Researcher: The target is a HEAT repeat domain-containing protein from Streptomyces, possibly just one domain of it: MPLLDDPSGAVVREVAVTLAPSADRLPEAWLRDRLAADRPDHVRKASFRLLSAHRSMARLRCFLDLLDDRDPTLRAAARASLARWAPSDAASAYRALPDEDRARLDTLLDRAAATVGERRVTVLRWYLQASR

The starting binder is a nanobody, numbered sequentially rather than by an antibody scheme: EVQLQASGGGLVQAGGSLRLSCAASGSVLRITPAAWYRQSPGKERELVAKSAPDFIAYADSVKGRFTISNDAAKNTVDLQMNSLKPEDTAVYYCNAAIDAIVGGRTKLLNVWGQGTQVTVSS

The predicted pose of the binder on its target:
Amino acid sequence: MPLLDDPSGAVVREVAVTLAPSADRLPEAWLRDRLAADRPDHVRKASFRLLSAHRSMARLRCFLDLLDDRDPTLRAAARASLARWAPSDAASAYRALPDEDRARLDTLLDRAAATVGERRVTVLRWYLQASR
Amino acid sequence: EVQLQASGGGLVQAGGSLRLSCAASGSVLRITPAAWYRQSPGKERELVAKSAPDFIAYADSVKGRFTISNDAAKNTVDLQMNSLKPEDTAVYYCNAAIDAIVGGRTKLLNVWGQGTQVTVSS
């Protein structure tokens, strides 16, 4: 049963609202697949809601990926979410990432400065840093 | 030029206390958020305590024993270390994202202090 794949926007929104308190139990990859640019807008919005309630690194990846999204509403929401992103576990969670995932996140951070400014990226990197 | 100066390290017996201080110099508006890290020989540098506007976080190994605090009047970030154990022996480093005036403009700088040695004897 695809939980977010219903053609009804009201059904999908209700499912996402219901699942949000337990969003971190949903696989990040499953949610990211439903945020892909070719998915219907109501599915993408529901996936964004759930990813926004996920673990610290999943949230960060989601917001950074959406900075150049085709949907201006998601771009604006991602920018606002990055301004509030300040999890206490950021450094430990970042260090625990597989090398490939950490490298991809670093690339996203480098690109983000053009959209959110150097100051915001400096703050984000400060939260992530565990060593020089 | 903005610099952080860490001080307050030294030799102390187990069960004792030390207070580390990290002072910012230059044209500094504030030194928040800030953190203390430590590095023991042969190990990677690890986070000890982090102070940000919306939270304070501690490593599990120091929780309840160490307290990070900010003194806005002195532009310092302090680490009060109580109930010290030999395992706390390390070089301690402070780090902060500092709002400073550089070249007539406000900039946010990520600055590291030089380390201060803490040695806890049995």

Which site are we discussing?

Modeller: It comprises the target's helical residues A83, R119, T122, V123, W126 and Y127, plus loop residues A86 to S88 and Q129 to R132. All structures and outcomes here are computed, not measured.

Researcher: What do F55->S in the binder's CDR2 loop and N95->Q and A97->L in CDR3 do?

Modeller: The starting binder has no reliable pose from which to read contacts. The mutant is about as likely to bind, by the model, so the start remains our baseline, the best design so far. Its placement is uncertain too.

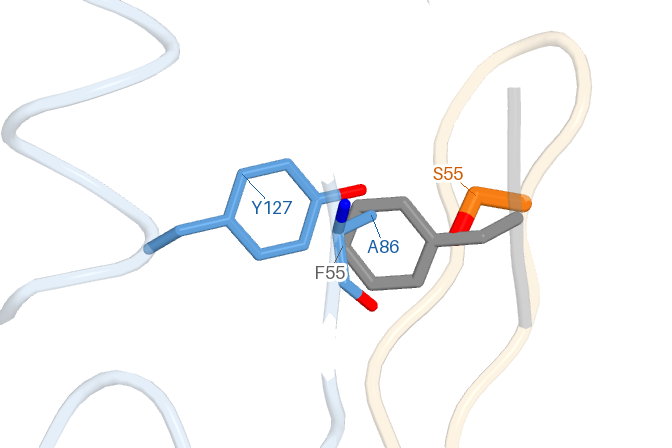
F55->S near target A86 and Y127, with the old binder overlaid on the new pose, the old side chain gray, the new orange and the target blue. These views use one predicted model apiece and draw its polar contacts as dashes; only those that persist from model to model count as bonds in the text.

Researcher: What about A97->L with A34->G in CDR1?

Modeller: Neither alanine has contacts we can trust. The pair is predicted to stabilize the complex greatly and becomes the baseline. A defined pose appears, with L97 against target V123 and W126, and G34 grazing W126. Leucine plausibly covers this hydrophobic patch while glycine makes room, but neither earns the credit alone.

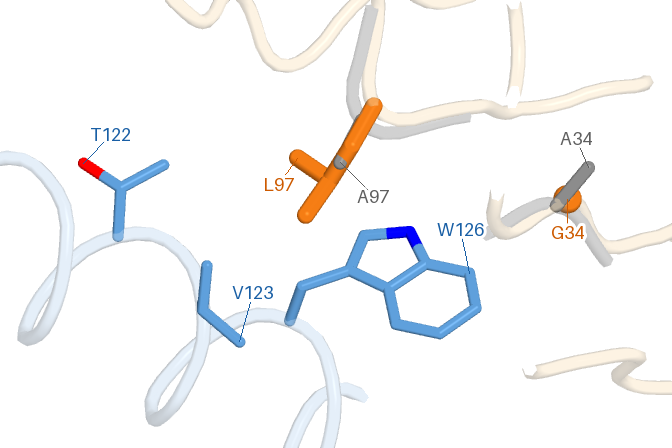
A97->L and A34->G with target T122, V123 and W126.

Researcher: And P33->N, I56->L and I98->V?

Modeller: P33 rests on target W126, while the isoleucines have no lasting contacts. By the model, this mutant is more likely to bind, and all three mutations carry forward. N33 still rests on W126. Binder A52 loses its packing on target Y127, but binder R30 no longer sits near target R119, which may relieve repulsion between positive charges.

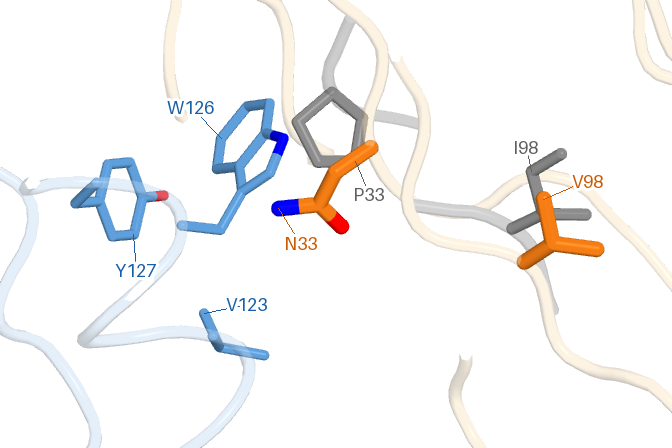
P33->N and I98->V with target V123, W126 and Y127.

Researcher: How do L108->N and N110->D in CDR3 fare?

Modeller: L108 lies against target R119 and T122, and N110 hydrogen-bonds to target Q129. The prediction is a strongly destabilized complex, so the baseline stays. N108 keeps only R119, and D110 merely brushes target W126. Binder N95 also loses its bond to Q129, and binder W112 its contact with target S131. Lost nonpolar surface and lost hydrogen bonds could both matter.

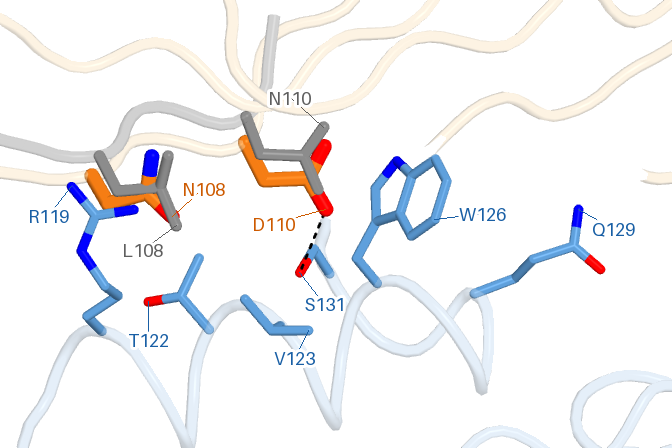
L108->N and N110->D with target R119, T122, W126 and Q129.

Researcher: Take G34->L, L97->I and L108->M.

Modeller: On the target, G34 grazes W126, L97 covers V123 and W126, and L108 meets R119 and T122. The model makes this mutant far less likely to bind. Yet those contacts persist, with I97 adding T122 and M108 adding V123, so they don't explain the result.

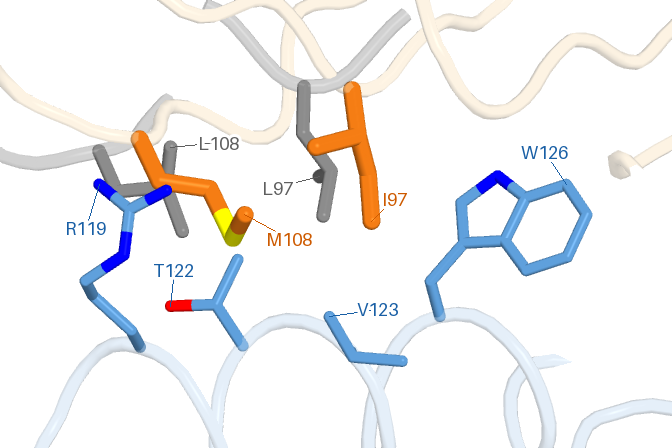
L97->I and L108->M with target R119, T122, V123 and W126.

Researcher: What happens with A52->N and L97->W?

Modeller: A52 just reaches target Y127, and L97 sits on target V123 and W126. Together the mutations are predicted to destabilize the complex severely. No dependable pose remains. Tryptophan may be too bulky for that patch, though N52 could contribute.

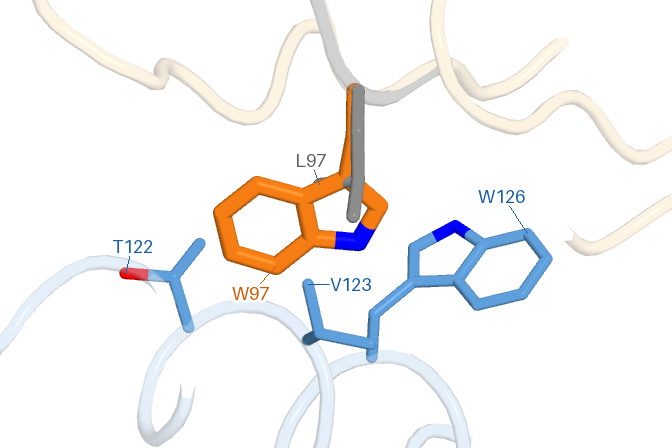
L97->W overlaid on the baseline pose, with target T122, V123 and W126.

Researcher: And G34->A, S51->R and L108->P?

Modeller: G34 and S51 skim target W126, while L108 contacts target R119 and T122. Binding is less likely, by the model. A34 and R51 still skim W126, P108 adds target E118, and binder L97 adds T122. Those gains don't account for the decline, although proline might constrain CDR3 awkwardly.

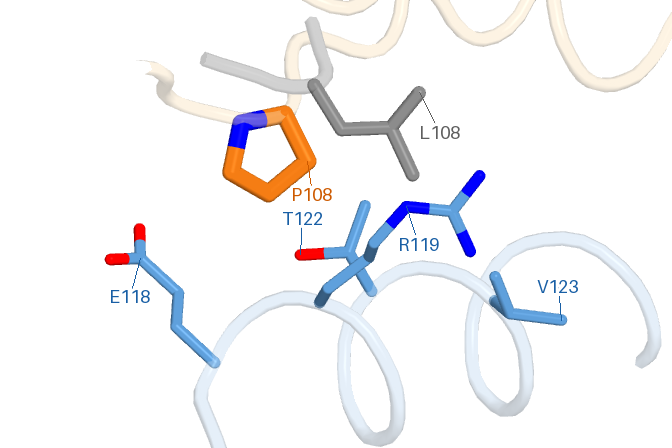
L108->P with target E118, R119, T122 and V123.

Researcher: What about N33->P, R105->S and N110->D?

Modeller: N33 leans on target W126, R105 has no regular partner, and N110 bonds to target Q129. This set is predicted to destabilize the complex greatly. P33 keeps W126 and S105 stays free, but D110 loses the bond. The binder's framework residues Y37 and R45 also release target A130 and S131, respectively, although R45 escapes the like charge of target R132. Aspartate lacks asparagine's side-chain hydrogen-bond donor, a possible problem in both D110 mutants.

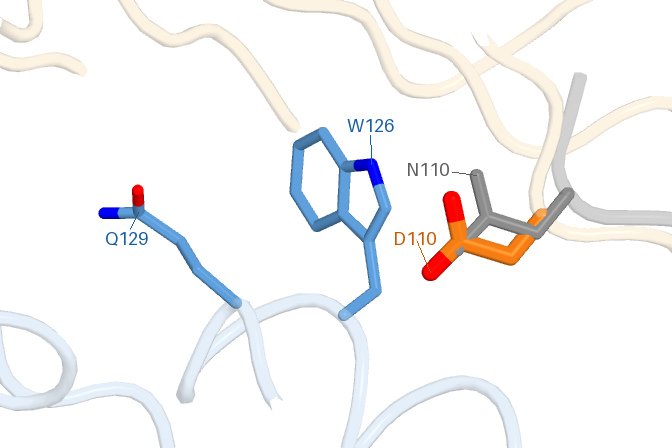
N110->D with target W126 and Q129.

Researcher: Consider G34->V, L56->I and L97->A.

Modeller: G34 lightly touches target W126, L56 has no consistent contact, and L97 spans target V123 and W126. The mutant is much less likely to bind, by the model. V34 and A97 only graze W126, and I56 stays free. Binder Y37, N95 and W112 lose contacts with target A130, Q129 and S131, respectively, and binder R30 again approaches target R119. Alanine may be too short to keep the binder seated.

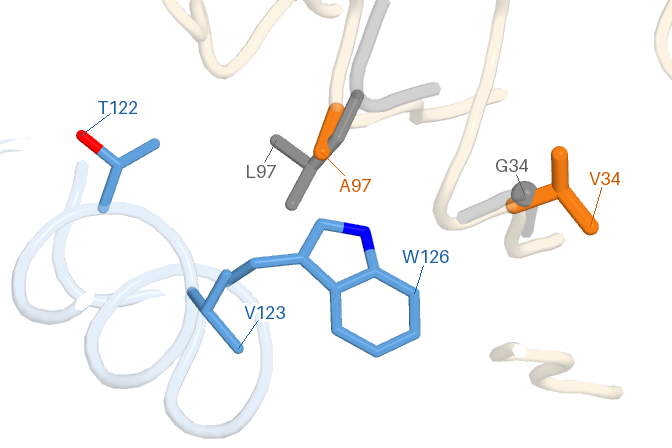
L97->A and G34->V with target T122, V123 and W126.

Researcher: How about A52->S, F55->L and V102->S?

Modeller: A52 brushes target Y127, F55 lies across target A86, P87, S88 and Y127, and V102 has no steady partner. These mutations are predicted to stabilize the complex, and they join the baseline. S52 now presses against Y127 and hydrogen-bonds to it, L55 keeps phenylalanine's partners, and S102 remains free. The hydroxyl at 52 is a plausible cause, though it isn't tested alone.

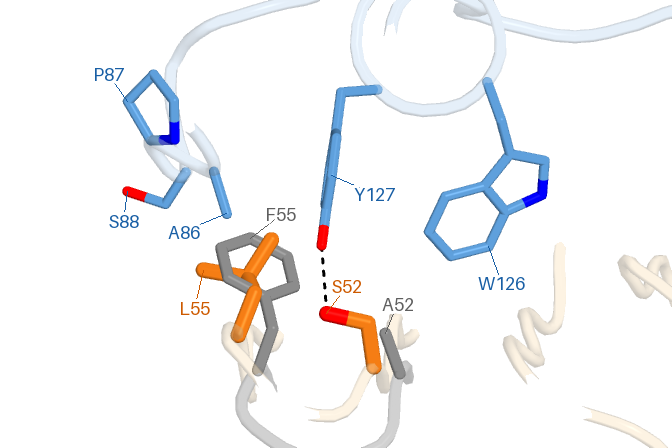
F55->L and A52->S with target A86, P87, S88 and Y127.

Researcher: What do L55->M, N95->S and L108->V do?

Modeller: L55 covers the patch just described, N95 hydrogen-bonds to target W126 and Q129, and L108 meets target R119 and T122. By the model, binding becomes far less likely. M55 loses target P87, S95 loses Q129, and V108 loses T122. Binder Y37 and R45 leave target S131, binder A35 gains W126, and binder K50 shifts its bond from the backbone of W126 to that of target Y127. The shorter side chains at 95 and 108 may lack the necessary reach.

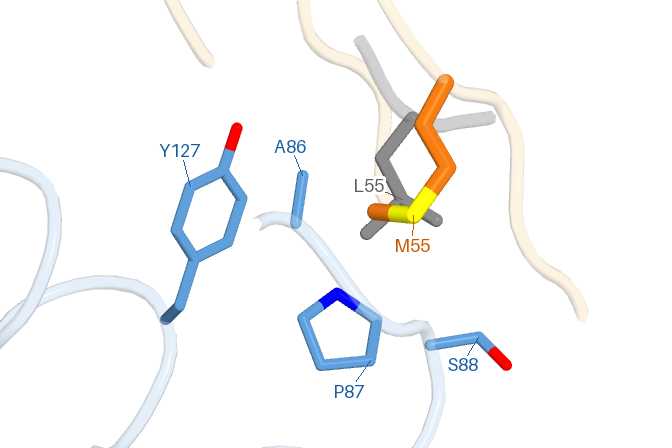
L55->M with target A86, P87, S88 and Y127.

Researcher: And G34->S, N95->P and L108->W?

Modeller: On the target, G34 skims W126, N95 bonds to W126 and Q129, and L108 rests on R119 and T122. A large destabilization of the complex is predicted. The binder can no longer be placed reliably. Proline cannot supply asparagine's side-chain bonds and may distort the strand, while tryptophan could crowd the target helix.

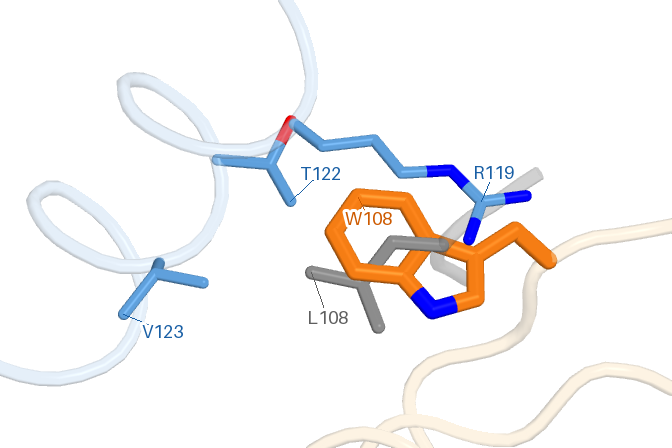
L108->W with target R119, T122 and V123.

Researcher: What about D54->W with L108->E?

Modeller: D54 has glancing contact with target A83, A86 and Y127, and L108 covers target R119 and T122. The model rates the mutant much less likely to bind. W54 lies on target A86 and P87, and E108 forms a salt bridge with R119 but loses T122. Binder K50 gains a bond to target Q129's backbone, while binder L55 and W112 lose packing on A86 and Q129, respectively. The new contacts apparently cannot repay the lost packing.

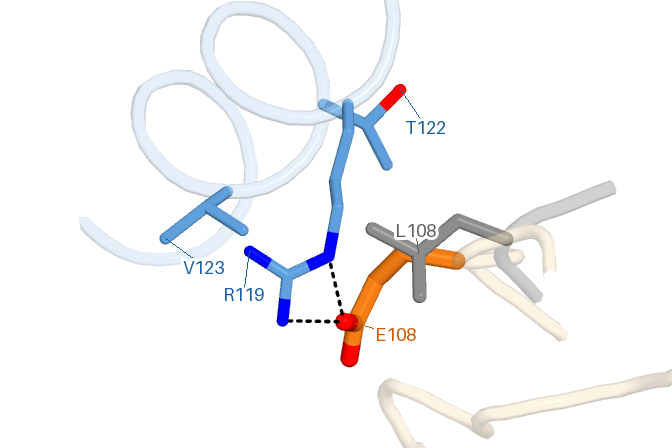
L108->E with target R119, T122 and V123.

Researcher: Take K50->E, L97->F and L108->F.

Modeller: K50 lies along target W126 and bonds to its backbone, and the leucines cover target R119, T122, V123 and W126. The trio is predicted to destabilize the complex sharply. No trustworthy pose emerges. Glutamate cannot donate lysine's hydrogen bond, and the rigid rings may fit poorly, but these effects can't be separated.

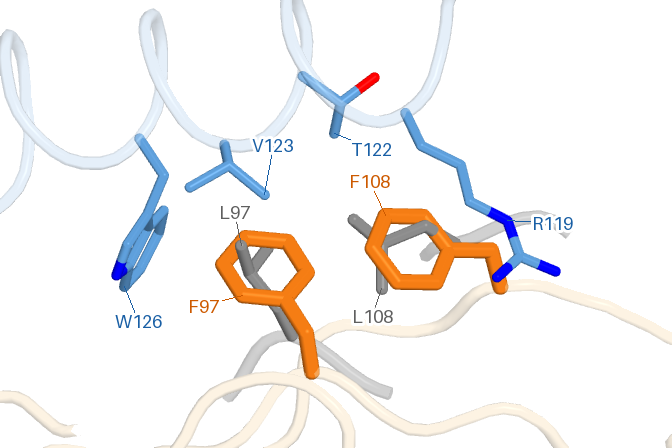
L108->F and L97->F with target R119, T122, V123 and W126.

Researcher: And L97->F with L55->N?

Modeller: L97 contacts target V123 and W126, and L55 spans target A86 to S88 and Y127. This mutant is far less likely to bind, by the model. Its pose is unresolved. Asparagine may be too polar to replace leucine, or phenylalanine too large at 97.

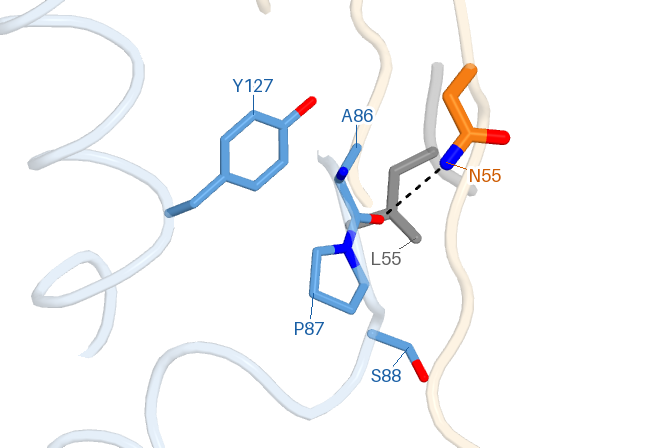
L55->N with target A86, P87, S88 and Y127.

Researcher: How do S51->F, L97->R and L108->E fare?

Modeller: S51 grazes target W126, and the leucines lie along the target helix from R119 to W126. The complex is predicted to be greatly destabilized. There is no reliable pose to inspect, but burying charges in place of leucines is probably costly, and F51 adds bulk.

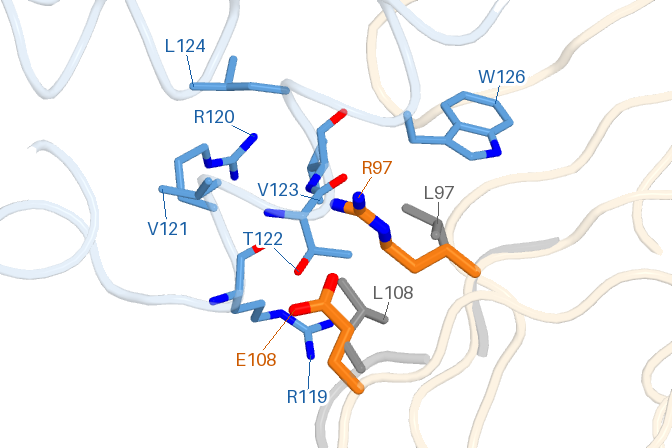
L97->R and L108->E overlaid on the baseline pose, with target R119 to L124 and W126.

Researcher: What about N33->P, L97->A and R105->S?

Modeller: N33 and L97 share target W126, L97 also meets target V123, and R105 has no lasting contact. Binding is much less likely, by the model. P33 keeps W126 and S105 stays free, but A97 loses V123 and scarcely reaches W126. Binder L55 loses target A86, while binder K50 gains a bond to target Y127's backbone. As in the earlier L97->A mutant, lost hydrophobic packing is a likely cause.

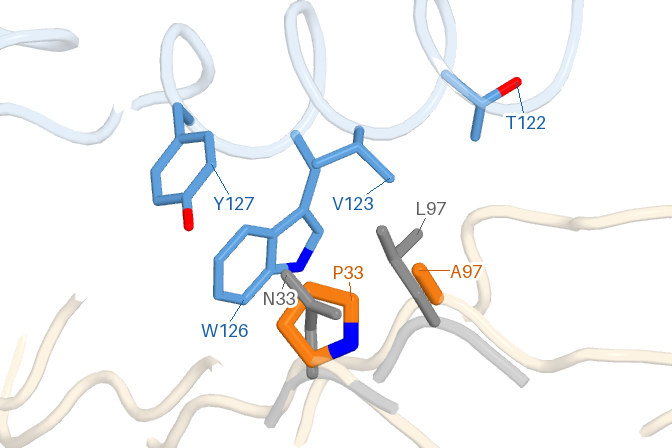
N33->P and L97->A with target T122, V123, W126 and Y127.

Researcher: Which design is best overall?

Modeller: The baseline carrying P33->N, A34->G, A52->S, F55->L, I56->L, A97->L, I98->V and V102->S. It has a confidently predicted interface and, by the model, is far more likely to bind than the start: EVQLQASGGGLVQAGGSLRLSCAASGSVLRITNGAWYRQSPGKERELVAKSSPDLLAYADSVKGRFTISNDAAKNTVDLQMNSLKPEDTAVYYCNALVDAISGGRTKLLNVWGQGTQVTVSS

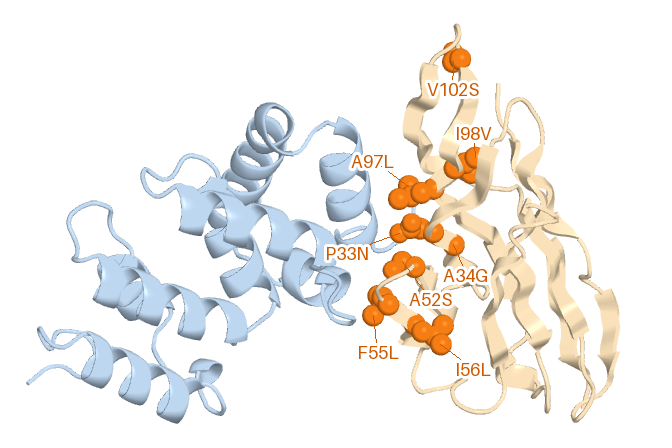
The final complex, with the target pale blue, the binder pale orange and side chains that differ from the start as orange spheres.

Researcher: What does this target want from a binder?

Modeller: The predictions favor medium-sized hydrophobic side chains at three binder positions: L97 on target V123 and W126, L108 on target R119 and T122, and L55 on target A86 to S88 and Y127, where phenylalanine also fits. Beside W126, they favor binder N33 and a small G34.

Polar partners surround that packing. Binder K50 bonds to target W126's backbone, binder S52 to target Y127, and binder N95 to target W126 and Q129. Binder N110 and Y37 also bond to Q129, and binder D99 forms a salt bridge with target R119. The framework's Y37, R45 and W112 cover the target's Q129 to R132 tail, though these three and D99 are never varied.

Because the mutations come in groups, single-position advice is an inference. The predictions argue against tiny, aromatic or charged residues at 97, larger ones at 34, acidic ones at 50 or 110, and replacing N95 or L108. They favor preserving the leucine packing and its surrounding hydrogen bonds over simply adding contacts.